Notes on an antibody Fv designed against HypA

An aspartate stands out from the N-terminal helix of the hydrogenase maturation factor HypA from Desulfovibrio, a negative charge on a face that also carries leucines, an alanine and a glycine. That face was the site for the antibody Fv followed here. All structures and outcomes were computed predictions, with nothing measured at the bench.

Target sequence: MHELALAQGMLDIATEELSRHNCKRLTLLRVNVGAMSGVVPECLDFAFSSLVQGTVHEGARLEIVKIPLKLKCICGEEFEADNGPFDLPACPKCGEVIGHRVLAGKEMQVDWIEGE

Starting Fv: VH: QVQLQQSDAELVKPGASVKISCKASGYDFTFSNIHWVKQKPEQGLEWIGYIAVAFDRTKYNEKFKGKATLTADKSSSTAYMQLNSLTSEDSAVYFCKMEPDPYWGQGTTLTVSS VL: DIVMTQSQKFMSTSLGNRVSVTCKASQNVNGFLAWFQQKPGQSPKTLIYSASNRFSGVPDRFTGSGSGTDFTLTINNVQSEDLAEYFCQQNILSSLTFGGGTKLEIK

Modelled complex:
């Protein structure tokens, strides 16, 4: 399951940052997840909960911020798509489906951490 | 079919460096956590560290900080471990392994000999 | 770190018997426990993950059980090809730790 691997990496980033601030317990973790990732938020939340259950971090909230796909067509049009990674959106101005530059939607990053 | 294919055995002199590769196939490399494990003859398994490929983030066993450097190349689906300043204590079989999906590489034997 | 202890270092049995390999974790691992088989000169092969889930291609005579800190790998109807060393591993932490191994011999 892809989401469990991501959750392990995210938790390591979070706990390393907590240690740098002399915090012991994670209370909030916010992650930015791009639309192109194919990550299922419910699966990621379940994986995270499974890793922290019974630990000092139990009860920590995971906030998943989904970043929409934003594209720039070769014709110059910037547009958003709410499609998953398997759909190739057509430019709303010129109809082209290939050659778009990705402006946003590839994110996989820890955005914010709270601890005590 | 998931496979982790490691580079061939190495025979090297003390003081040299070596870079061991682990090529993943049959799995989305971006979502993999690649771990490295040391095994000396008739001894247990010892965790070296891992790389979370999605975040390009490493974590090391304190014992191996400065000894091992872990990297990954998404375009070739290959993880690497470099070992520096080799001594006879580094002679071992080194495995890459995937987590949490528990696939093992075939192992790479390193012999450090004067 | 989480210490994994396999108190049985060596076991000897006959074909067809049932054997149990035990593993104790120094703290609760929430079922994030795996079992591996390693034959001489070979890489480890995964038998069980998540304490009780059989890995693909593993015969159903291998079963995992336990929770919390106490885990058991059971081999029913032991076959000659089961001659190997067996290790447990926790993966609740990314810093993996392994049991010291249990060698199984077949009389």

Residues are numbered sequentially along each chain, without a standard antibody scheme. Antibody residues are marked heavy-chain or light-chain, and unmarked residues belong to HypA.

In the starting model, the aspartate, D12, formed hydrogen bonds with heavy-chain Y50 and light-chain S94 and a salt bridge with heavy-chain K59. The heavy-chain loops ran along the helix from its start to E16, while light-chain CDR-L1 reached across to S50, L51 and Q53. Each variant was made from the best design so far, called the baseline, and compared with it.

Variant 1. Heavy-chain A54H/light-chain F32Q sharply reduced predicted binding. Heavy-chain A54, in CDR-H2, had only grazed L6 and M108, while light-chain F32, in CDR-L1, had rested against L4, S50 and L51. The variant could not be placed reliably on the target. Glutamine may have been a poor partner for the leucines, or histidine may have been too bulky, but the paired mutations left the cause open.

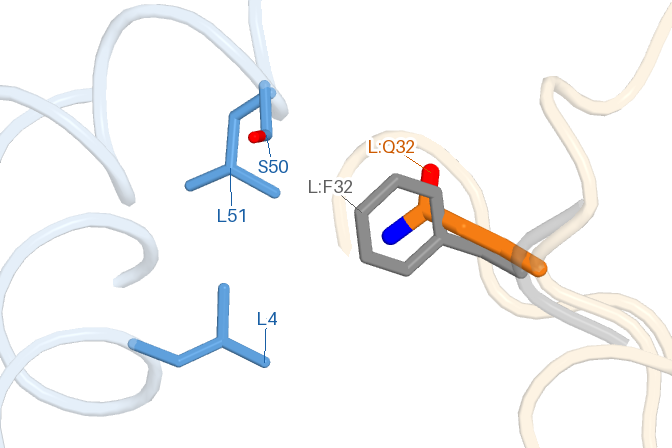
Light-chain F32Q beside L4, S50 and L51, with the old side chain gray, the new one orange and target residues blue, as in all the close-ups. In every panel, a dashed line is a polar contact in that particular model; only those that persist from model to model count as bonds in the text.

Variant 2. With heavy-chain F31N/A54L, predicted binding fell steeply. The ring of heavy-chain F31, in CDR-H1, had lain against H2, L6 and S37. Asparagine offered a smaller, polar surface there, while leucine added bulk near L6 and M108. No dependable model of the complex emerged, and either mutation could have been responsible.

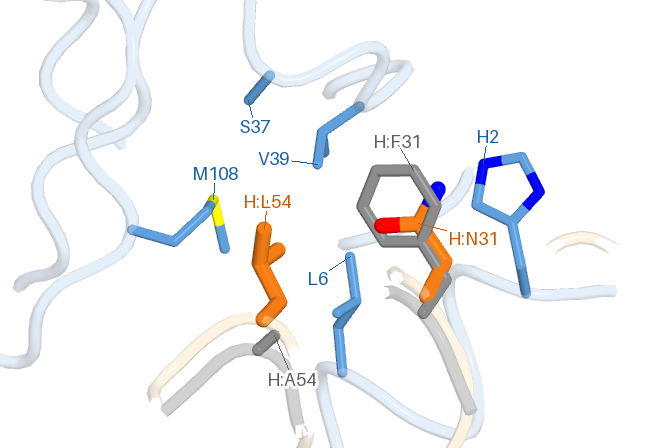
Heavy-chain F31N/A54L with H2, L6, S37, V39 and M108.

Variant 3. Heavy-chain Y50N reduced predicted binding. The CDR-H2 tyrosine had both leaned on D12 and hydrogen-bonded to it, whereas asparagine made only glancing contact. An amide can donate a hydrogen bond to a carboxylate, but this one was probably too short to take over from the tyrosine hydroxyl.

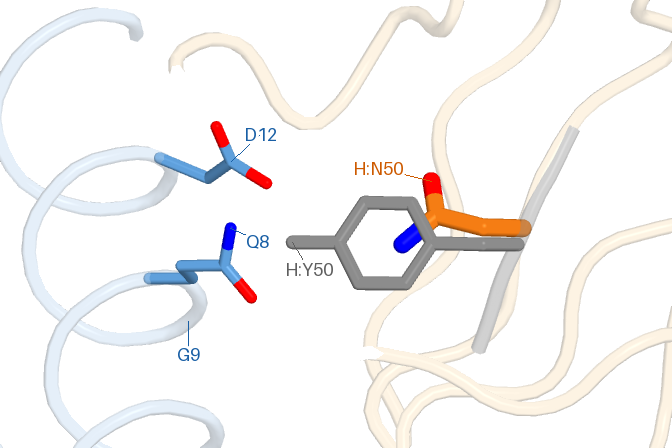
Heavy-chain Y50N near Q8, G9 and D12.

Variant 4. Heavy-chain Y50D lowered predicted binding greatly, and the position of the Fv became uncertain. Like asparagine, aspartate lacked the reach and ring of tyrosine. It also brought a negative charge toward D12, so repulsion is a plausible reason why it fared worse than the neutral amide of similar size.

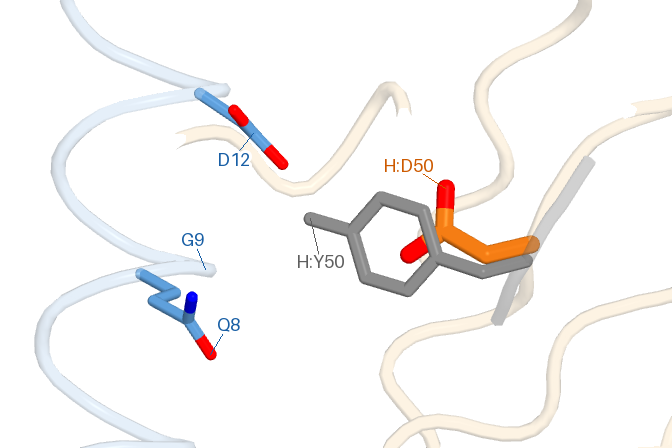
Heavy-chain Y50D near Q8, G9 and D12.

Variant 5. Heavy-chain V53P/R57Y improved predicted binding. Position 53 of CDR-H2 made no consistent contact with the target as either valine or proline. Heavy-chain R57 had touched I13 and formed a salt bridge with E16; the tyrosine lay along D12, I13 and E16 and hydrogen-bonded to E16. Heavy-chain K59 also settled against D12. Broader coverage of the helix may have outweighed the lost charge pair, although proline could have helped by stiffening the loop. Both mutations were carried into the new baseline.

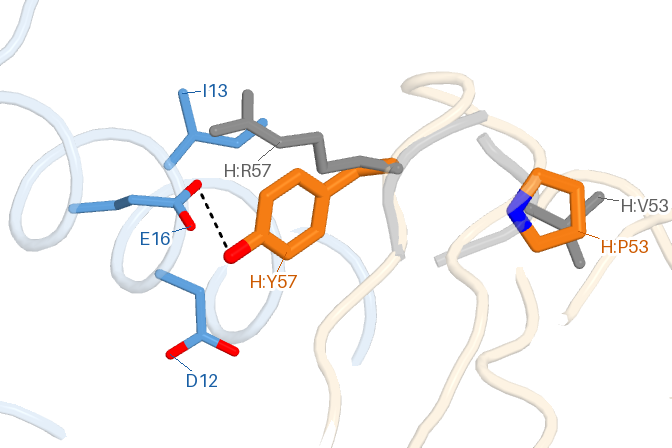
Heavy-chain V53P/R57Y with D12, I13 and E16.

Variant 6. Predicted binding dropped sharply with heavy-chain N33G/F55N, which gave no trustworthy arrangement of the complex. Heavy-chain N33, in CDR-H1, had sat against A5 and hydrogen-bonded to its backbone. Heavy-chain F55, in CDR-H2, had covered L6, G9, M10 and I13 on the helix and M108 on a strand. Glycine removed the hydrogen-bonding side chain and asparagine put a polar group at a hydrophobic patch, so both were plausible liabilities.

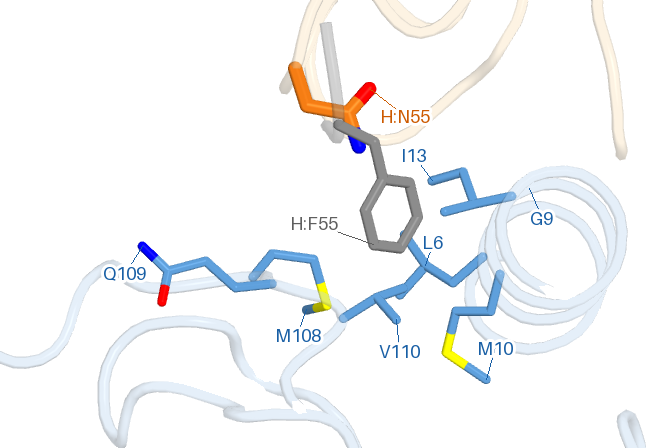
Heavy-chain F55N, with the variant laid onto the earlier design's pose, among L6, G9, M10, I13, M108, Q109 and V110.

Variant 7. Light-chain L93I reduced predicted binding. The CDR-L3 leucine had just brushed Q8, and isoleucine made no lasting contact, while heavy-chain Y27 gained one with H2. These small shifts did not explain the result well. Branching closer to the backbone may have affected the shape of the loop.

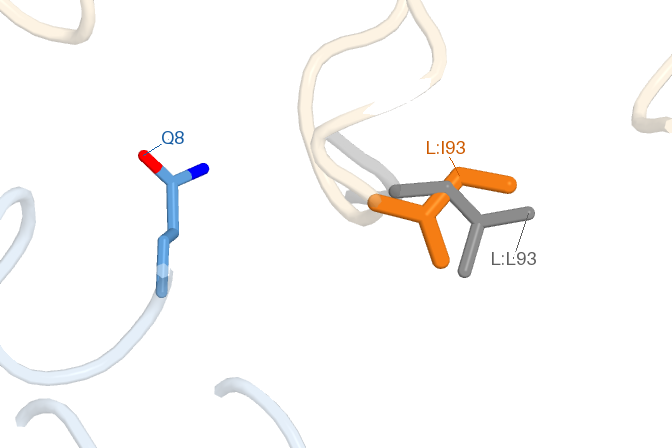
Light-chain L93I near Q8.

Variant 8. For heavy-chain F31Y/P100V, predicted binding was much reduced. In the baseline, heavy-chain F31 met H2, L6 and S37, and heavy-chain P100, in CDR-H3, fitted against L4 and A5. The variant's placement was too uncertain to read new contacts. The added hydroxyl may have been hard to accommodate, or the short loop may have needed the rigidity of proline.

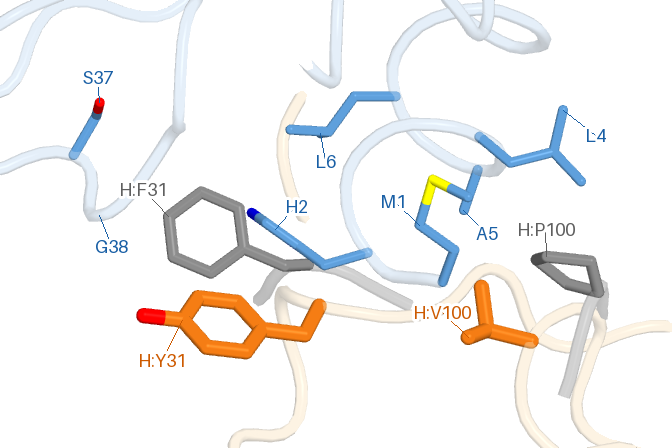
Heavy-chain F31Y/P100V with M1, H2, L4, A5, L6, S37 and G38.

Variant 9. Heavy-chain N33S caused a large reduction in predicted binding. Serine scarcely reached A5 and lost the hydrogen bond that asparagine had made to its backbone, and heavy-chain Y50 no longer rested on D12. New contacts did not compensate: heavy-chain F31 and A54 met M108, and light-chain N30 hydrogen-bonded to the S50 backbone. Such widespread changes from one mutation suggested that the asparagine helped set the position of the whole Fv on the helix.

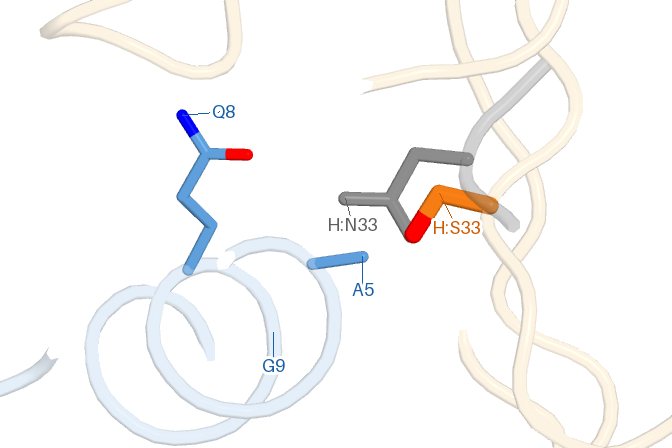
Heavy-chain N33S beside A5, Q8 and G9.

Variant 10. Heavy-chain N33Q/Y50F also greatly reduced predicted binding, leaving no reliable bound model. Glutamine kept the amide that had bonded to the A5 backbone but moved it one carbon farther out. Phenylalanine kept the ring that had met D12 but lacked its hydroxyl. Both looked conservative, yet each put a hydrogen bond at risk, and their effects could not be separated.

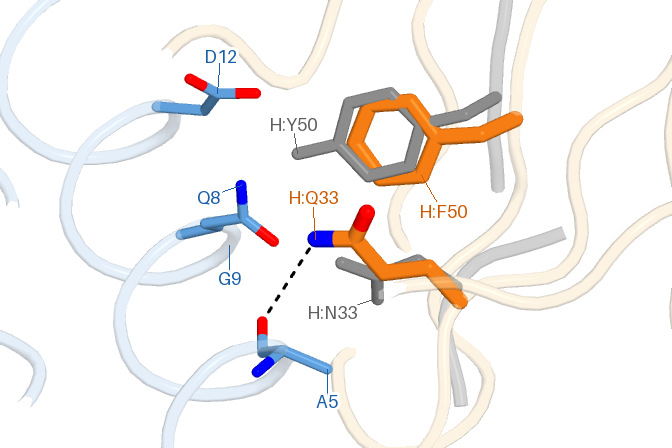
Heavy-chain N33Q/Y50F with A5, Q8, G9 and D12.

Variant 11. Heavy-chain N33S/Y57W left predicted binding far below the baseline. Asparagine's bond to the A5 backbone and tyrosine's contacts with D12, I13 and E16 were both at stake, and the new complex could not be modelled with confidence. Since heavy-chain N33S alone had already caused a large loss, this variant said little about tryptophan.

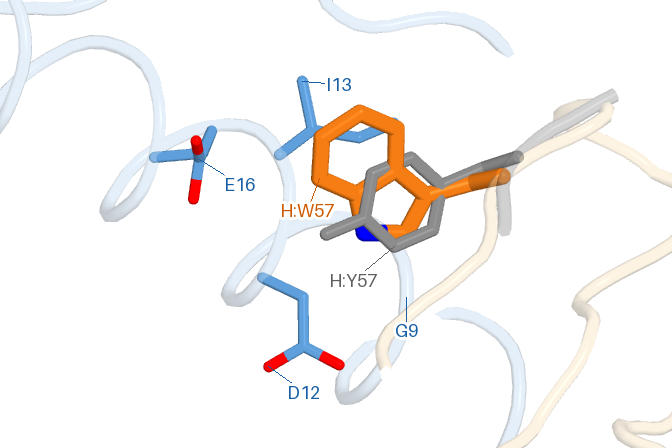
Heavy-chain Y57W near G9, D12, I13 and E16.

Variant 12. Predicted binding was reduced by heavy-chain Y57F/light-chain N30F. The heavy-chain ring still lay along D12, I13 and E16 but could no longer hydrogen-bond to E16. In CDR-L1, the phenylalanine touched Q53, where asparagine had hydrogen-bonded to the backbone. Nonpolar contact apparently did not make up for the lost bonds, though the share of each mutation was unknown.

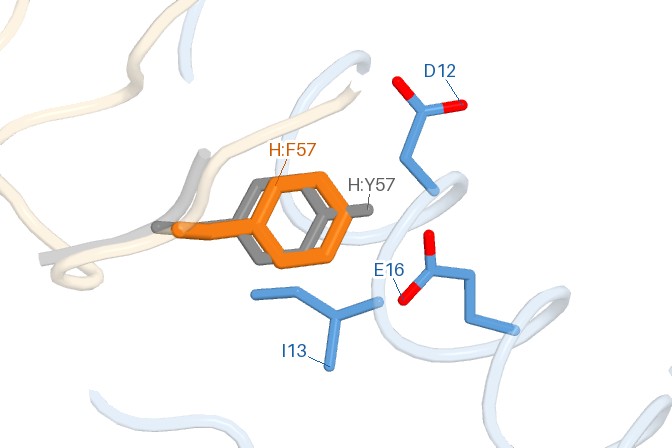
Heavy-chain Y57F against D12, I13 and E16.

Variant 13. Heavy-chain F31H/light-chain N30S weakened predicted binding. Histidine kept the phenylalanine's contacts with H2 and L6 and made a hydrogen bond to the S37 backbone. The shorter serine lost asparagine's bond to the Q53 backbone and had no regular target contact. That bond had now disappeared in both this variant and the previous one, which hinted at its value, but neither tested it alone.

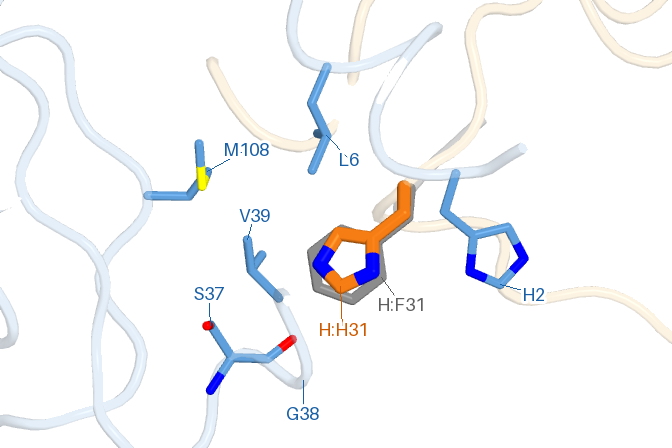
Heavy-chain F31H with H2, L6, S37, G38, V39 and M108.

Variant 14. With heavy-chain D101R/light-chain L93F, predicted binding was essentially unchanged. The CDR-H3 aspartate had hydrogen-bonded to the backbone of M1, whereas arginine found no stable partner. Light-chain F93 reached T55, in place of leucine's faint contact with Q8, and heavy-chain F31 shifted from S37 to G38. A gain may have offset a loss, or both mutations may have mattered little. The baseline was kept.

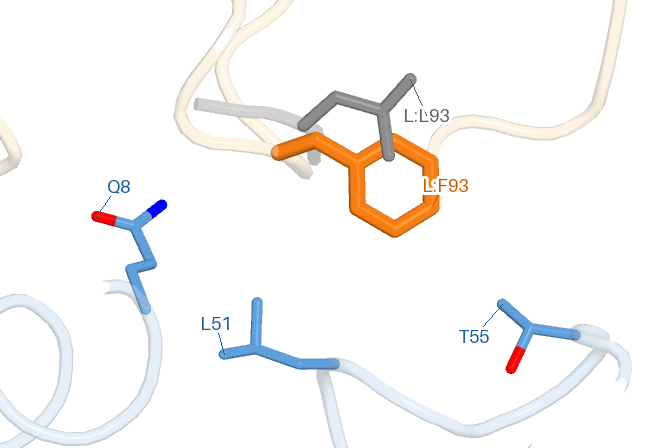
Light-chain L93F near Q8, L51 and T55.

Variant 15. Light-chain N91L made no appreciable difference to predicted binding and was not adopted. In the baseline, this CDR-L3 asparagine had only skimmed Q8. The leucine hydrogen-bonded to Q8 through its own backbone, which requires no particular side chain. Heavy-chain D101 lost its bond to M1, again without a net cost, suggesting that this bond was of limited importance.

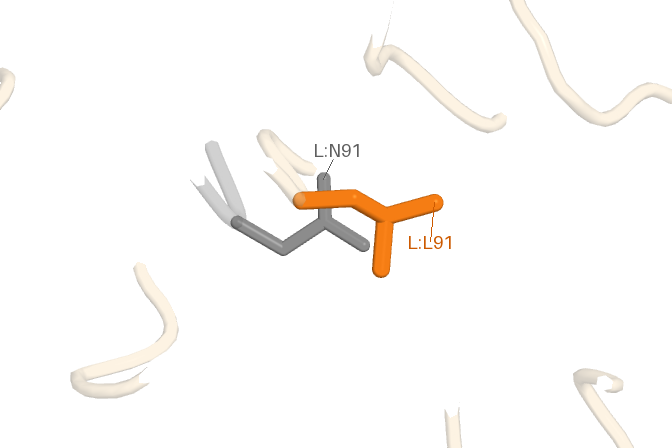
Light-chain N91L, with no target residue close enough to be drawn.

Variant 16. Heavy-chain F55L improved predicted binding. Leucine covered the same patch as phenylalanine: L6, G9, M10, I13 and M108. Elsewhere, heavy-chain P100 gained contact with M1, and heavy-chain F31 drew away from L6 and S37. Because glycine has no side chain, G9 leaves a shallow hollow among its hydrophobic neighbours, and a compact, branched leucine may have fitted it better than a flat ring. This was an inference, as the contacts alone did not account for the gain. The variant became the baseline.

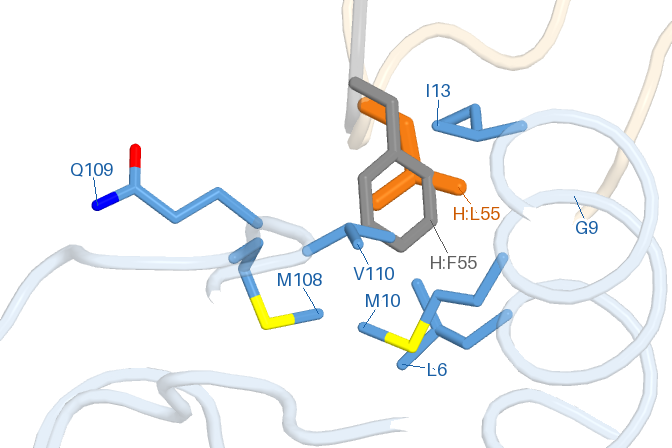
Heavy-chain F55L among L6, G9, M10, I13, M108, Q109 and V110.

Variant 17. Heavy-chain T30N/A54F reduced predicted binding. The CDR-H1 threonine had lightly touched H2, and asparagine made no persistent contact. Phenylalanine pressed against M108, where alanine had only grazed L6 and M108. The larger ring may have crowded the neighbouring heavy-chain L55, but the loss could also have come from the other mutation.

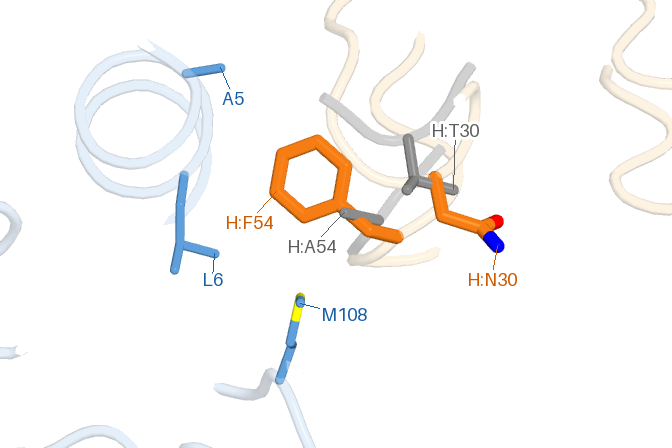
Heavy-chain T30N/A54F with A5, L6 and M108.

The best design overall was variant 16, carrying heavy-chain V53P/F55L/R57Y, all in CDR-H2. Its predicted binding was greatly improved over the starting Fv, and its interface was modelled with moderate confidence.

Final Fv: VH: QVQLQQSDAELVKPGASVKISCKASGYDFTFSNIHWVKQKPEQGLEWIGYIAPALDYTKYNEKFKGKATLTADKSSSTAYMQLNSLTSEDSAVYFCKMEPDPYWGQGTTLTVSS VL: DIVMTQSQKFMSTSLGNRVSVTCKASQNVNGFLAWFQQKPGQSPKTLIYSASNRFSGVPDRFTGSGSGTDFTLTINNVQSEDLAEYFCQQNILSSLTFGGGTKLEIK

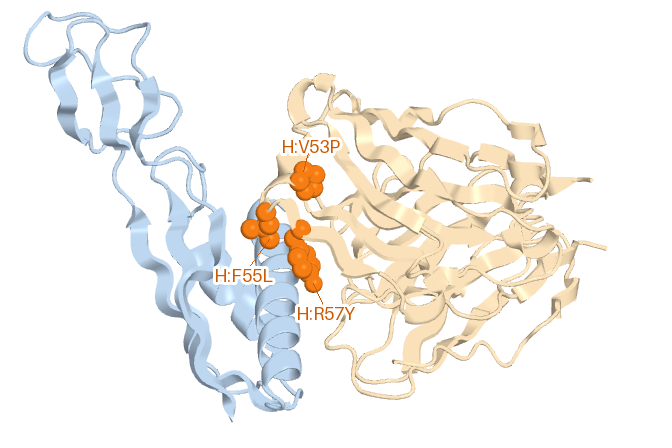
The whole final complex, with HypA pale blue, the Fv pale orange and the side chains that differ from the start as orange spheres.

For this target, the predictions favored hydrophobic cover along the N-terminal helix, held in place by well-positioned hydrogen bonds. Single mutations gave the clearest support to asparagine at heavy-chain 33 for the A5 backbone, tyrosine at heavy-chain 50 for D12, and leucine at heavy-chain 55 for the nonpolar patch around G9. Tyrosine at heavy-chain 57, spanning D12, I13 and E16, was favored together with proline at heavy-chain 53. Heavy-chain K59 and light-chain S94 completed the polar contacts to D12 but were never varied.

With less certainty, because they were changed only in pairs, the predictions favored keeping heavy-chain F31 against H2, heavy-chain P100 and light-chain F32 around L4, and light-chain N30 at the Q53 backbone. Heavy-chain 101 and light-chain 91 appeared more tolerant. The predictions argued against shortening the side chain at heavy-chain 33 or 50, placing a negative charge opposite D12, and using isoleucine at light-chain 93. Larger residues at heavy-chain 54 also merit caution, since every variant that carried one lost predicted binding, though always alongside another mutation.